# Substitutions in a nanobody modelled against a Legionella acetyltransferase

The starting design is a nanobody (VHH) directed at a GNAT family acetyltransferase from Legionella. Every structure and effect described here is predicted, and none rests on a binding measurement.

Target sequence, possibly one domain of the protein: MITLREPSAQDETVFISTMKNSRDIHFPFITAPCTSEEFQAYLSRSRQESEQYYIAWNNNQHIIGVFNISGIIRGSFKSAYLGYYASAECLGKGLMSKTLKLVLKEIFTTLELHRIEANIQPTNTASIQLATKNGFIKEGFSPRYLKINGIWQDHFRFALTFEDWLARQLPSSPPKGEDQTTYPIVIENQTFALRSQKRSL

Starting nanobody: EVQLQASGGGLVQPGGSLRLSCAASGIIRRISSYSWYRQAPGKQREVVATIVPALGEKYQDSVEGRFTISRDMAKNTVYLQMNSLKPEDTAVYFCNAKTSVGPGLEYWGQGTQVTVSS

Numbering runs sequentially along each chain and follows no antibody scheme.

The nanobody's CDR2 loop lies across helices and strands. Its Val52, Ala54 and Leu55 cover a largely nonpolar patch formed by the target's Thr109, Phe162, Ile187 and Phe192. In CDR1, Arg30 hydrogen-bonds to target Gln52. In CDR3, Ser100 hydrogen-bonds to target Glu106, and Val101 rests on target Glu6 and Tyr54. Salt bridges join the binder's Glu57 to target Arg195 and its framework Arg71 to target Glu112.

All substitutions are in the nanobody. Each mutant is built from and compared with the reference, the best design so far, which is initially the starting design.

## Ala54 to Glu, Tyr59 to Lys

In CDR2, Ala54 rests against the target's Phe162, while Tyr59 has no steady contact. What happens when both become charged?

Prediction: The mutant is much less likely to bind, by the model, and has no reliable pose. A carboxylate may be poorly accommodated beside an aromatic ring, though Lys59 could also contribute.

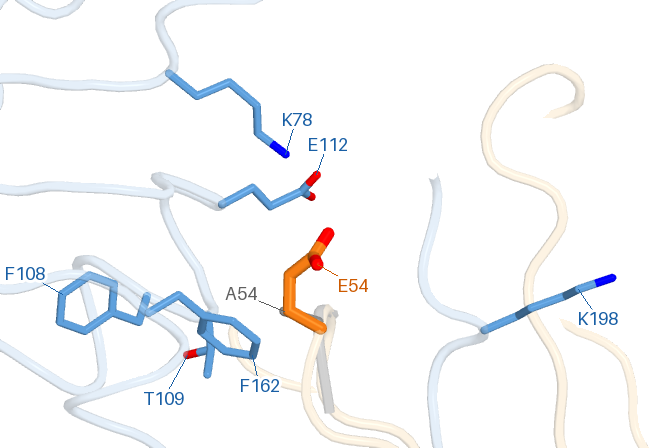
Ala54 to Glu near target Phe108, Thr109 and Phe162, with the old side chain gray, the new one orange and target residues blue. Throughout, dashed lines are the polar contacts of just the one model drawn; the discussion ignores those that don't recur across predictions.

## Ser32 to Ile, Gly56 to Asp

Ser32 in CDR1 grazes the target's Thr110, and Gly56 in CDR2 grazes its Gln197. How do larger residues fare here?

Prediction: Modelled binding becomes far less likely, with no dependable placement. Such faint contacts explain little, and neither substitution can be singled out.

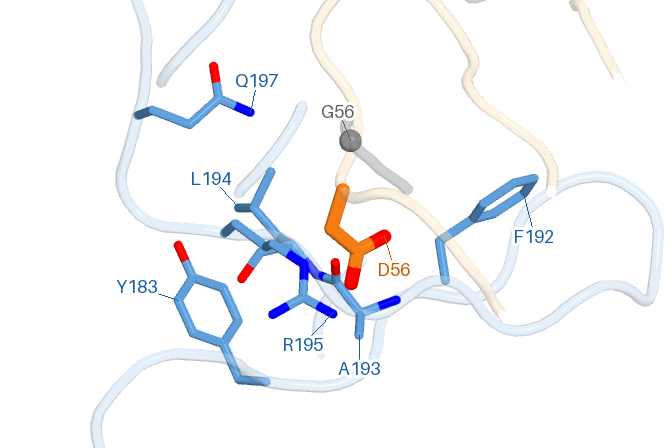
Gly56 to Asp, overlaid on the reference pose, near target Ala193, Leu194 and Gln197.

## Arg30 to Gly, Leu55 to Gly

Arg30 hydrogen-bonds to and lies against target Gln52. Leu55 nestles among target Thr109, Ile187 and Phe192. What follows from removing both side chains?

Prediction: The model finds binding much less likely and settles on no pose. Losing a polar anchor and a hydrophobic one together is a plausible cause, and glycines may also loosen the loops.

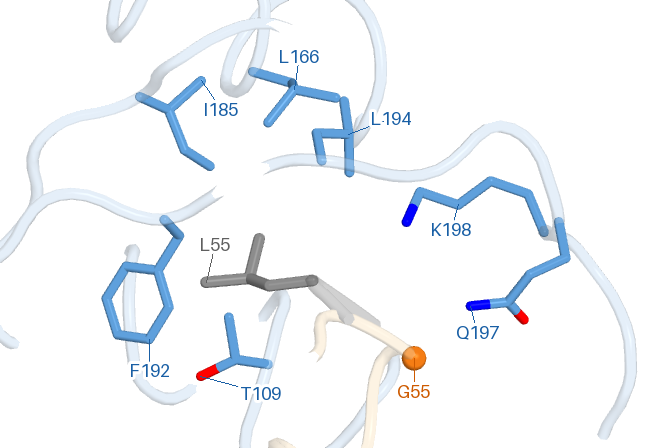
Leu55 to Gly, overlaid on the reference pose, near target Thr109, Ile185 and Phe192.

## Ile31 to Lys

Ile31 in CDR1 only brushes the target's Thr110. How does a positive charge do in its place?

Prediction: This mutant is far less likely to bind in the model, which cannot place it reliably. The light contact does not account for this. A hydrophobic side chain here may help hold CDR1 in shape.

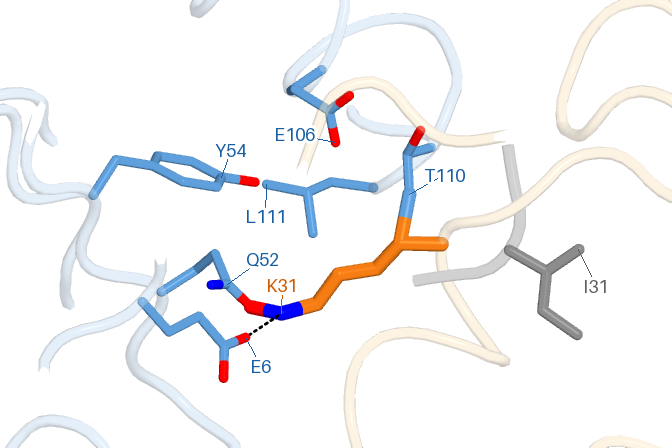
Ile31 to Lys near target Glu106, Thr110 and Leu111.

## Pro53 to Ser

Pro53 in CDR2 sits against Glu112, in a target loop. What does a small polar residue do here?

Prediction: Binding is less likely, by the model, and the pose becomes uncertain. Proline restricts the backbone, so serine may give up a useful loop shape along with the ring's contact.

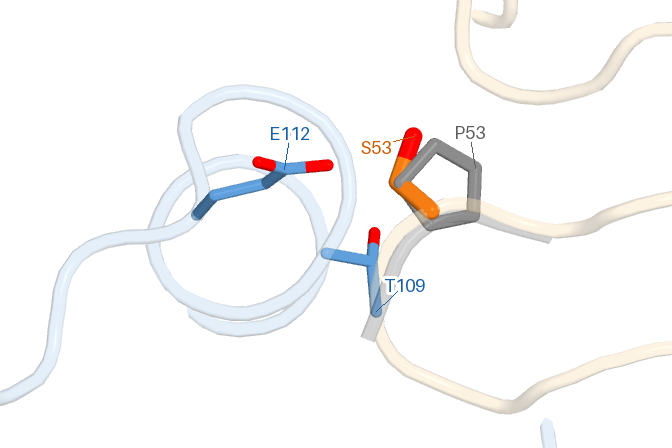
Pro53 to Ser near target Thr109 and Glu112.

## Leu55 to Ile, Leu105 to Ala

Leu55 touches the target's Thr109, Ile187 and Phe192, whereas the binder's Leu105, in CDR3, has no lasting contact. What comes of reshaping one and trimming the other?

Prediction: The mutant is about as likely to bind, by the model, and the reference stays. Ile55 meets target Thr109 and Ile185, and Ala105 remains out of contact. Binder Thr50 gains target Phe192 and Val101 trades partners, while Arg30 loses target Gln52. Gains and losses appear to cancel.

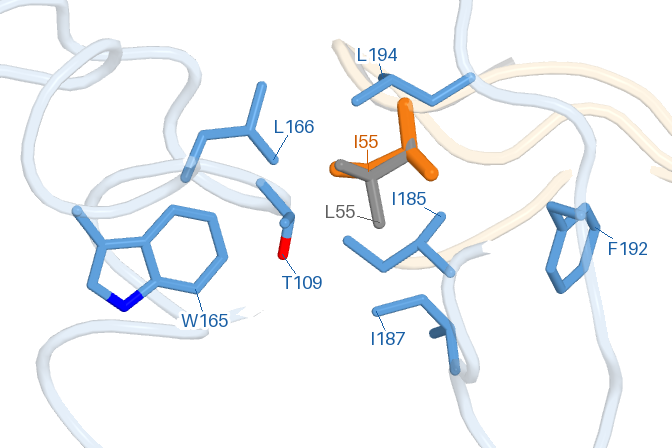
Leu55 to Ile near target Thr109, Ile185, Ile187 and Phe192.

## Arg30 to Gln, Leu55 to Trp

Arg30 bonds to target Gln52, and Leu55 occupies the nonpolar patch. How do a neutral amide and a large aromatic compare?

Prediction: The computed likelihood of binding falls sharply, and no convincing pose emerges. Tryptophan may be too bulky, or glutamine too short to replace arginine.

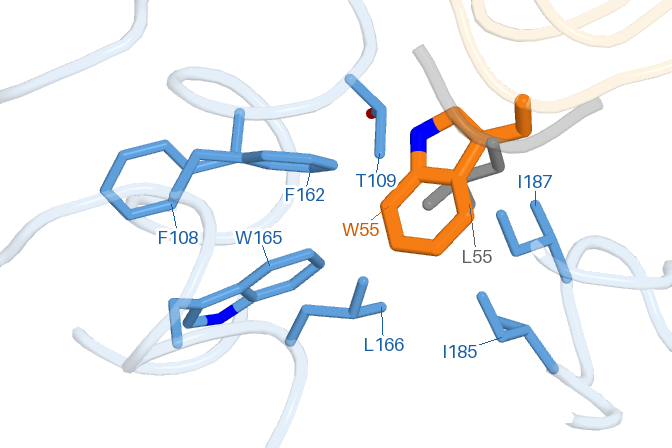
Leu55 to Trp near target Thr109, Phe162, Trp165 and Ile187.

## Gly56 to Pro

Gly56 makes only glancing contact with target Gln197. What happens when the most flexible residue becomes the most constrained?

Prediction: The mutant is more likely to bind, by the model, and becomes the reference. Pro56 lies against Ala193 and Leu194 on a target strand, and binder Val52 gains contact with target Thr109. The ring probably adds nonpolar surface while steadying CDR2.

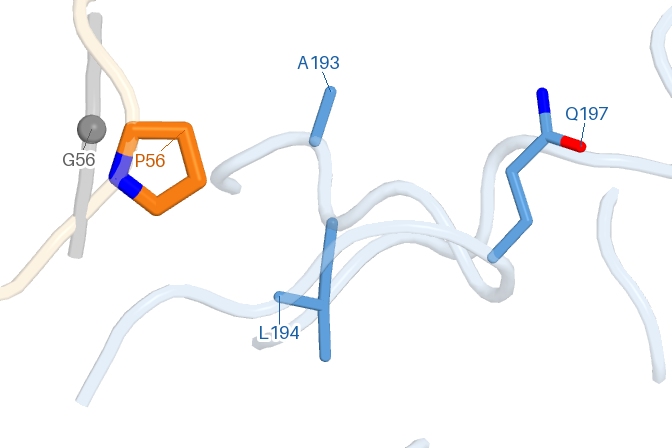
Gly56 to Pro near target Ala193, Leu194 and Gln197.

## Pro56 to Gly, Ser100 to Trp

Pro56 rests on target Ala193 and Leu194, and Ser100 hydrogen-bonds to target Glu106. What is the effect of restoring glycine while enlarging position 100?

Prediction: By the model, binding is much less likely, with no trustworthy pose. The starting design holds a pose with Gly56, so tryptophan probably adds harm of its own, perhaps by crowding a polar site.

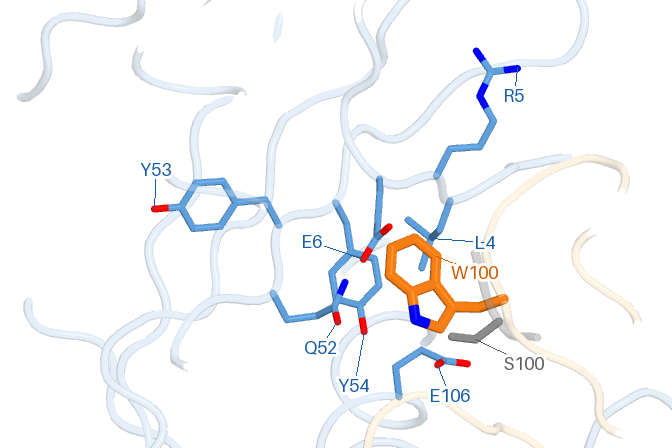
Ser100 to Trp near target Arg5, Tyr54 and Glu106.

## Val52 to Asp, Ala54 to Thr

The binder's Val52 touches target Thr109 and Phe192, and its Ala54 touches target Phe162. How does this surface respond to more polar partners?

Prediction: The mutant is far less likely to bind, according to the model, and lacks a settled position. Burying aspartate against a nonpolar surface is usually costly, although the branched Thr54 may also fit badly.

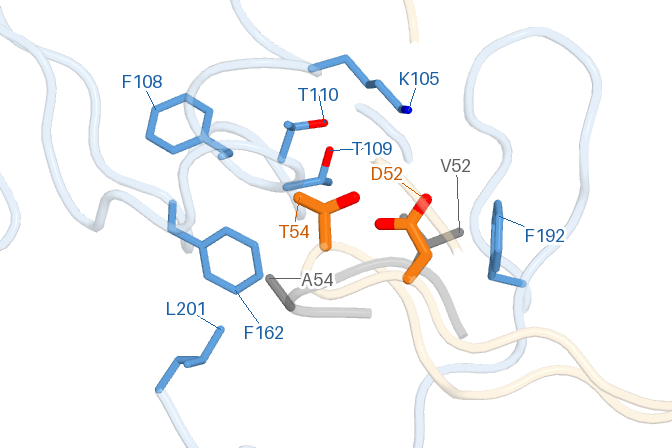
Val52 to Asp and Ala54 to Thr, overlaid on the reference pose, near target Thr109, Phe162 and Phe192.

## Arg30 to Asp, Gly102 to Ala

Arg30 now hydrogen-bonds to the target's Gln52 and Glu51 backbone and touches its Leu111, but lies near the like charge of target Arg74. Gly102 in CDR3 has no steady contact. What follows from reversing the charge and adding a methyl group?

Prediction: Binding is much less likely in the model, and no reliable pose remains. Aspartate could ease the repulsion, but its short side chain cannot donate arginine's hydrogen bonds. Ala102 may share responsibility.

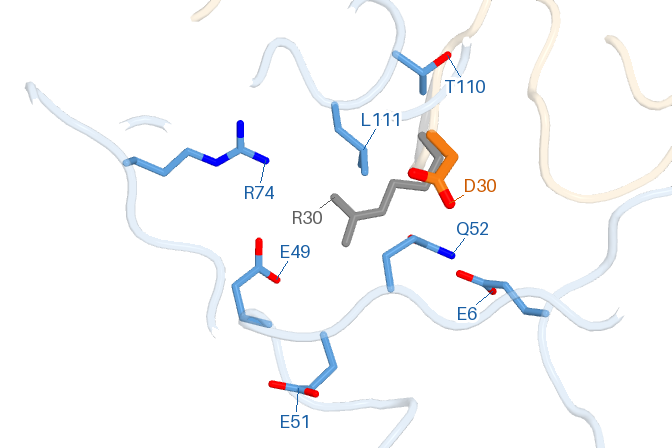
Arg30 to Asp, overlaid on the reference pose, near target Glu51, Gln52 and Arg74.

## Ile31 to Leu, Ser100 to Asn

Ile31 skims target Thr110, and Ser100 hydrogen-bonds to target Glu106. What do two conservative substitutions bring?

Prediction: The model rates this mutant more likely to bind, making it the reference. Leu31 and Asn100 keep their predecessors' contacts. Binder Ser32 gains a hydrogen bond to target Thr110, and Val101 moves from target Glu6 to Arg5 and Glu106, while binder Arg29 loses a salt bridge to target Glu6. The loops may seat better, but neither substitution can take sole credit.

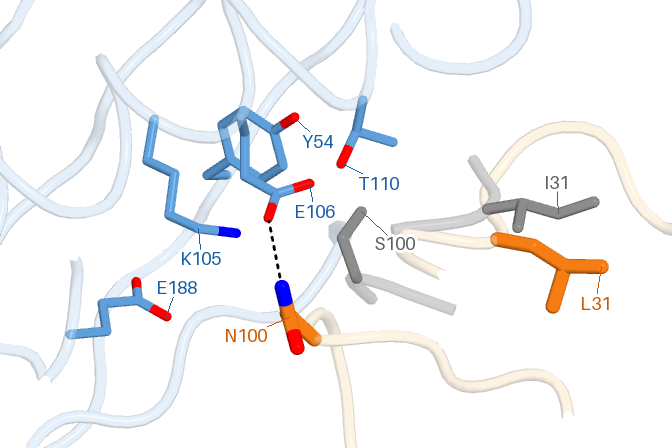
Ile31 to Leu and Ser100 to Asn near target Glu106, Thr110 and Glu188.

## Arg29 to Pro

Arg29 in CDR1 now has no stable partner on the target. What does proline do there?

Prediction: The modelled likelihood of binding is essentially unchanged, so the reference keeps Arg29. Pro29 makes no steady contact either, and the loop seems to tolerate its stiffness.

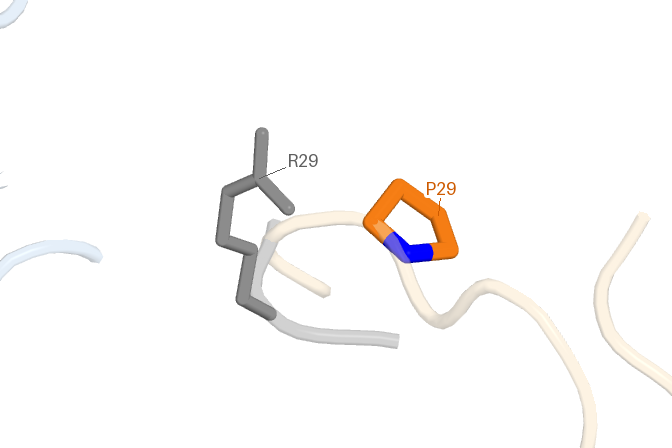
Arg29 to Pro, with no target residue close enough to be drawn.

## Val52 to Phe, Gly102 to Met

Val52 touches target Thr109 and Phe192, and Gly102 now forms a backbone-to-backbone hydrogen bond with target Leu4. How do larger nonpolar residues fare?

Prediction: The mutant is less likely to bind, by the model. Phe52 keeps target Phe192 but loses Thr109, while Met102 preserves the backbone bond. Despite new packing elsewhere, CDR1 loses its hydrogen bonds to target Gln52 and Thr110, suggesting that the added bulk disturbs the fit.

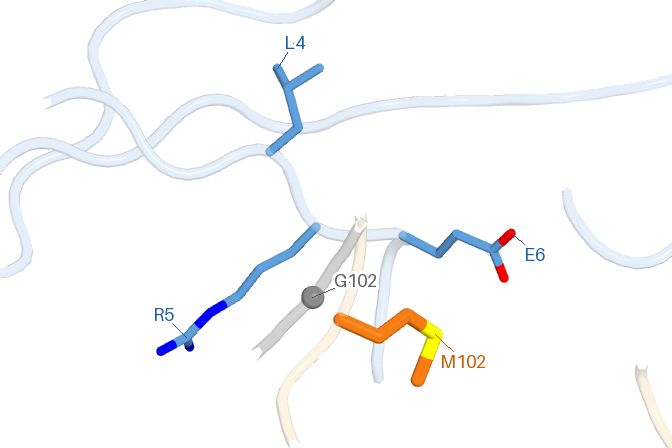
Gly102 to Met near target Leu4, Arg5 and Glu6.

## Arg29 to Pro, Arg30 to Lys

Arg29 has no steady contact, while Arg30 forms a salt bridge with target Glu6 and a hydrogen bond to target Gln52. What happens when both arginines are replaced?

Prediction: Binding becomes more likely, by the model, and this mutant is the new reference. Lys30 gives up the salt bridge but keeps the hydrogen bond and lies along target Gln52 and Leu111. Binder Leu55 loses target Phe192. Since Pro29 is neutral alone and still touches nothing steadily, the gain probably comes from the slimmer lysine, possibly aided by its new neighbour.

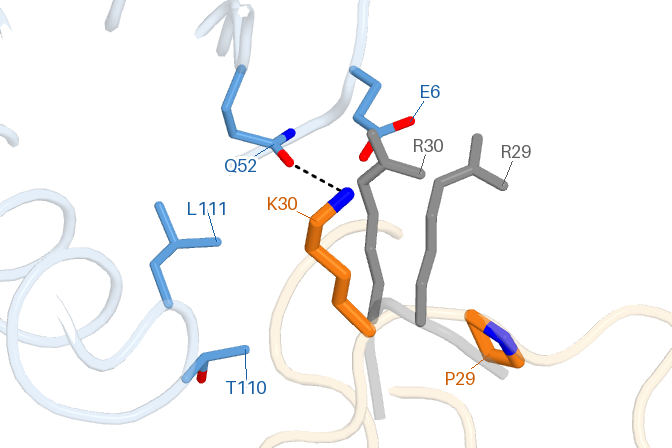
Arg29 to Pro and Arg30 to Lys, with target Glu6, Gln52 and Leu111.

## Gly102 to Leu

Gly102 pairs its backbone with that of Leu4, on a target strand. What is the effect of a branched side chain here?

Prediction: The model makes this mutant much less likely to bind. The pose shifts, Leu102 only brushes target Leu4 without the hydrogen bond, and binder Lys58 loses target Phe192. Methionine keeps that bond in the earlier mutant, so leucine's branched shape may matter more than size alone.

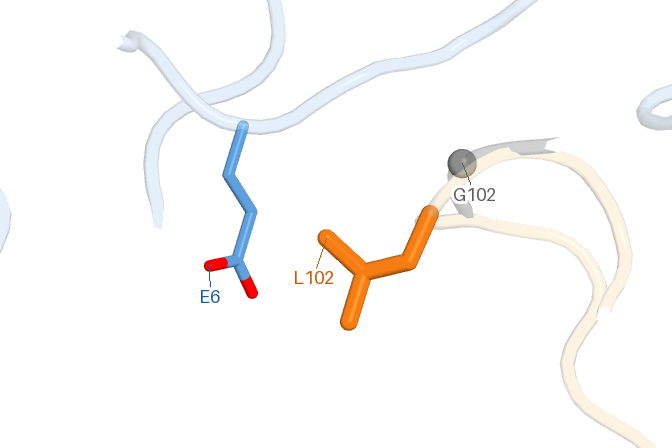
Gly102 to Leu near target Glu6, with the old binder overlaid on the new pose.

## Thr50 to Ile, Leu55 to Ile

In CDR2, Thr50 touches target Phe192, and Leu55 touches target Thr109, Phe162 and Ile187. How does isoleucine do at both?

Prediction: The mutant is far less likely to bind, by the model, and its pose moves. Ile50 still meets target Phe192, but Ile55 loses target Phe162. The earlier tolerance of Ile55 casts suspicion on Ile50, though the surrounding design has changed since then.

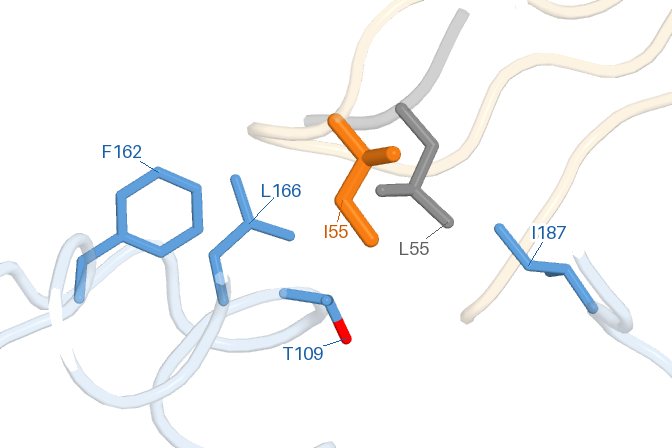
Leu55 to Ile near target Thr109, Phe162 and Ile187.

## The final design

The best design overall carries Pro29, Lys30, Leu31, Pro56 and Asn100. By the model, it is much more likely to bind than the starting nanobody, although confidence in its interface is only moderate.

Final nanobody: EVQLQASGGGLVQPGGSLRLSCAASGIIPKLSSYSWYRQAPGKQREVVATIVPALPEKYQDSVEGRFTISRDMAKNTVYLQMNSLKPEDTAVYFCNAKTNVGPGLEYWGQGTQVTVSS

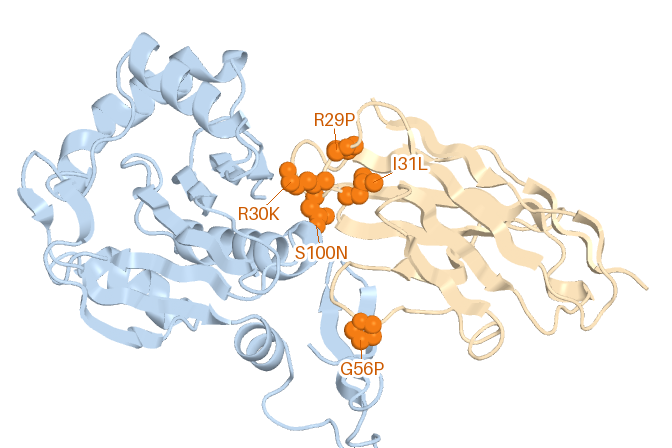
The final complex, with the target pale blue, the binder pale orange and side chains that differ from the start as orange spheres.

## What this target wants from a binder

The predictions favor compact, largely nonpolar CDR2 residues over the target's Thr109, Phe162, Ile187 and Phe192, supplied here by Thr50, Val52, Ala54 and Leu55. They also favor proline at binder positions 53 and 56. Pro56 has no steady contact in the final model, so its value may lie in loop shape.

Around this patch, the favored contacts are mostly polar. The binder's Lys30 reaches target Gln52 and Leu111, its Asn100 and Ser33 hydrogen-bond to target Glu188, and Asn100 also bonds to target Glu106. Binder Arg71 pairs with target Glu112, and Lys58 bonds to the backbone of target Thr191. In CDR3, Val101 rests on target Arg5, Tyr54 and Glu106, while Gly102 pairs with the backbone of target Leu4. Position 31 appears to need a hydrophobic residue, whereas position 29 accepts arginine or proline.

The clearest substitutions to avoid, each tested alone, are Ile31 to Lys, Pro53 to Ser and Gly102 to Leu. Paired substitutions argue less firmly against acidic residues at binder positions 52, 54 and 56, large aromatics at 52, 55 and 100, isoleucine at 50, and removal of the long, positive side chain at 30.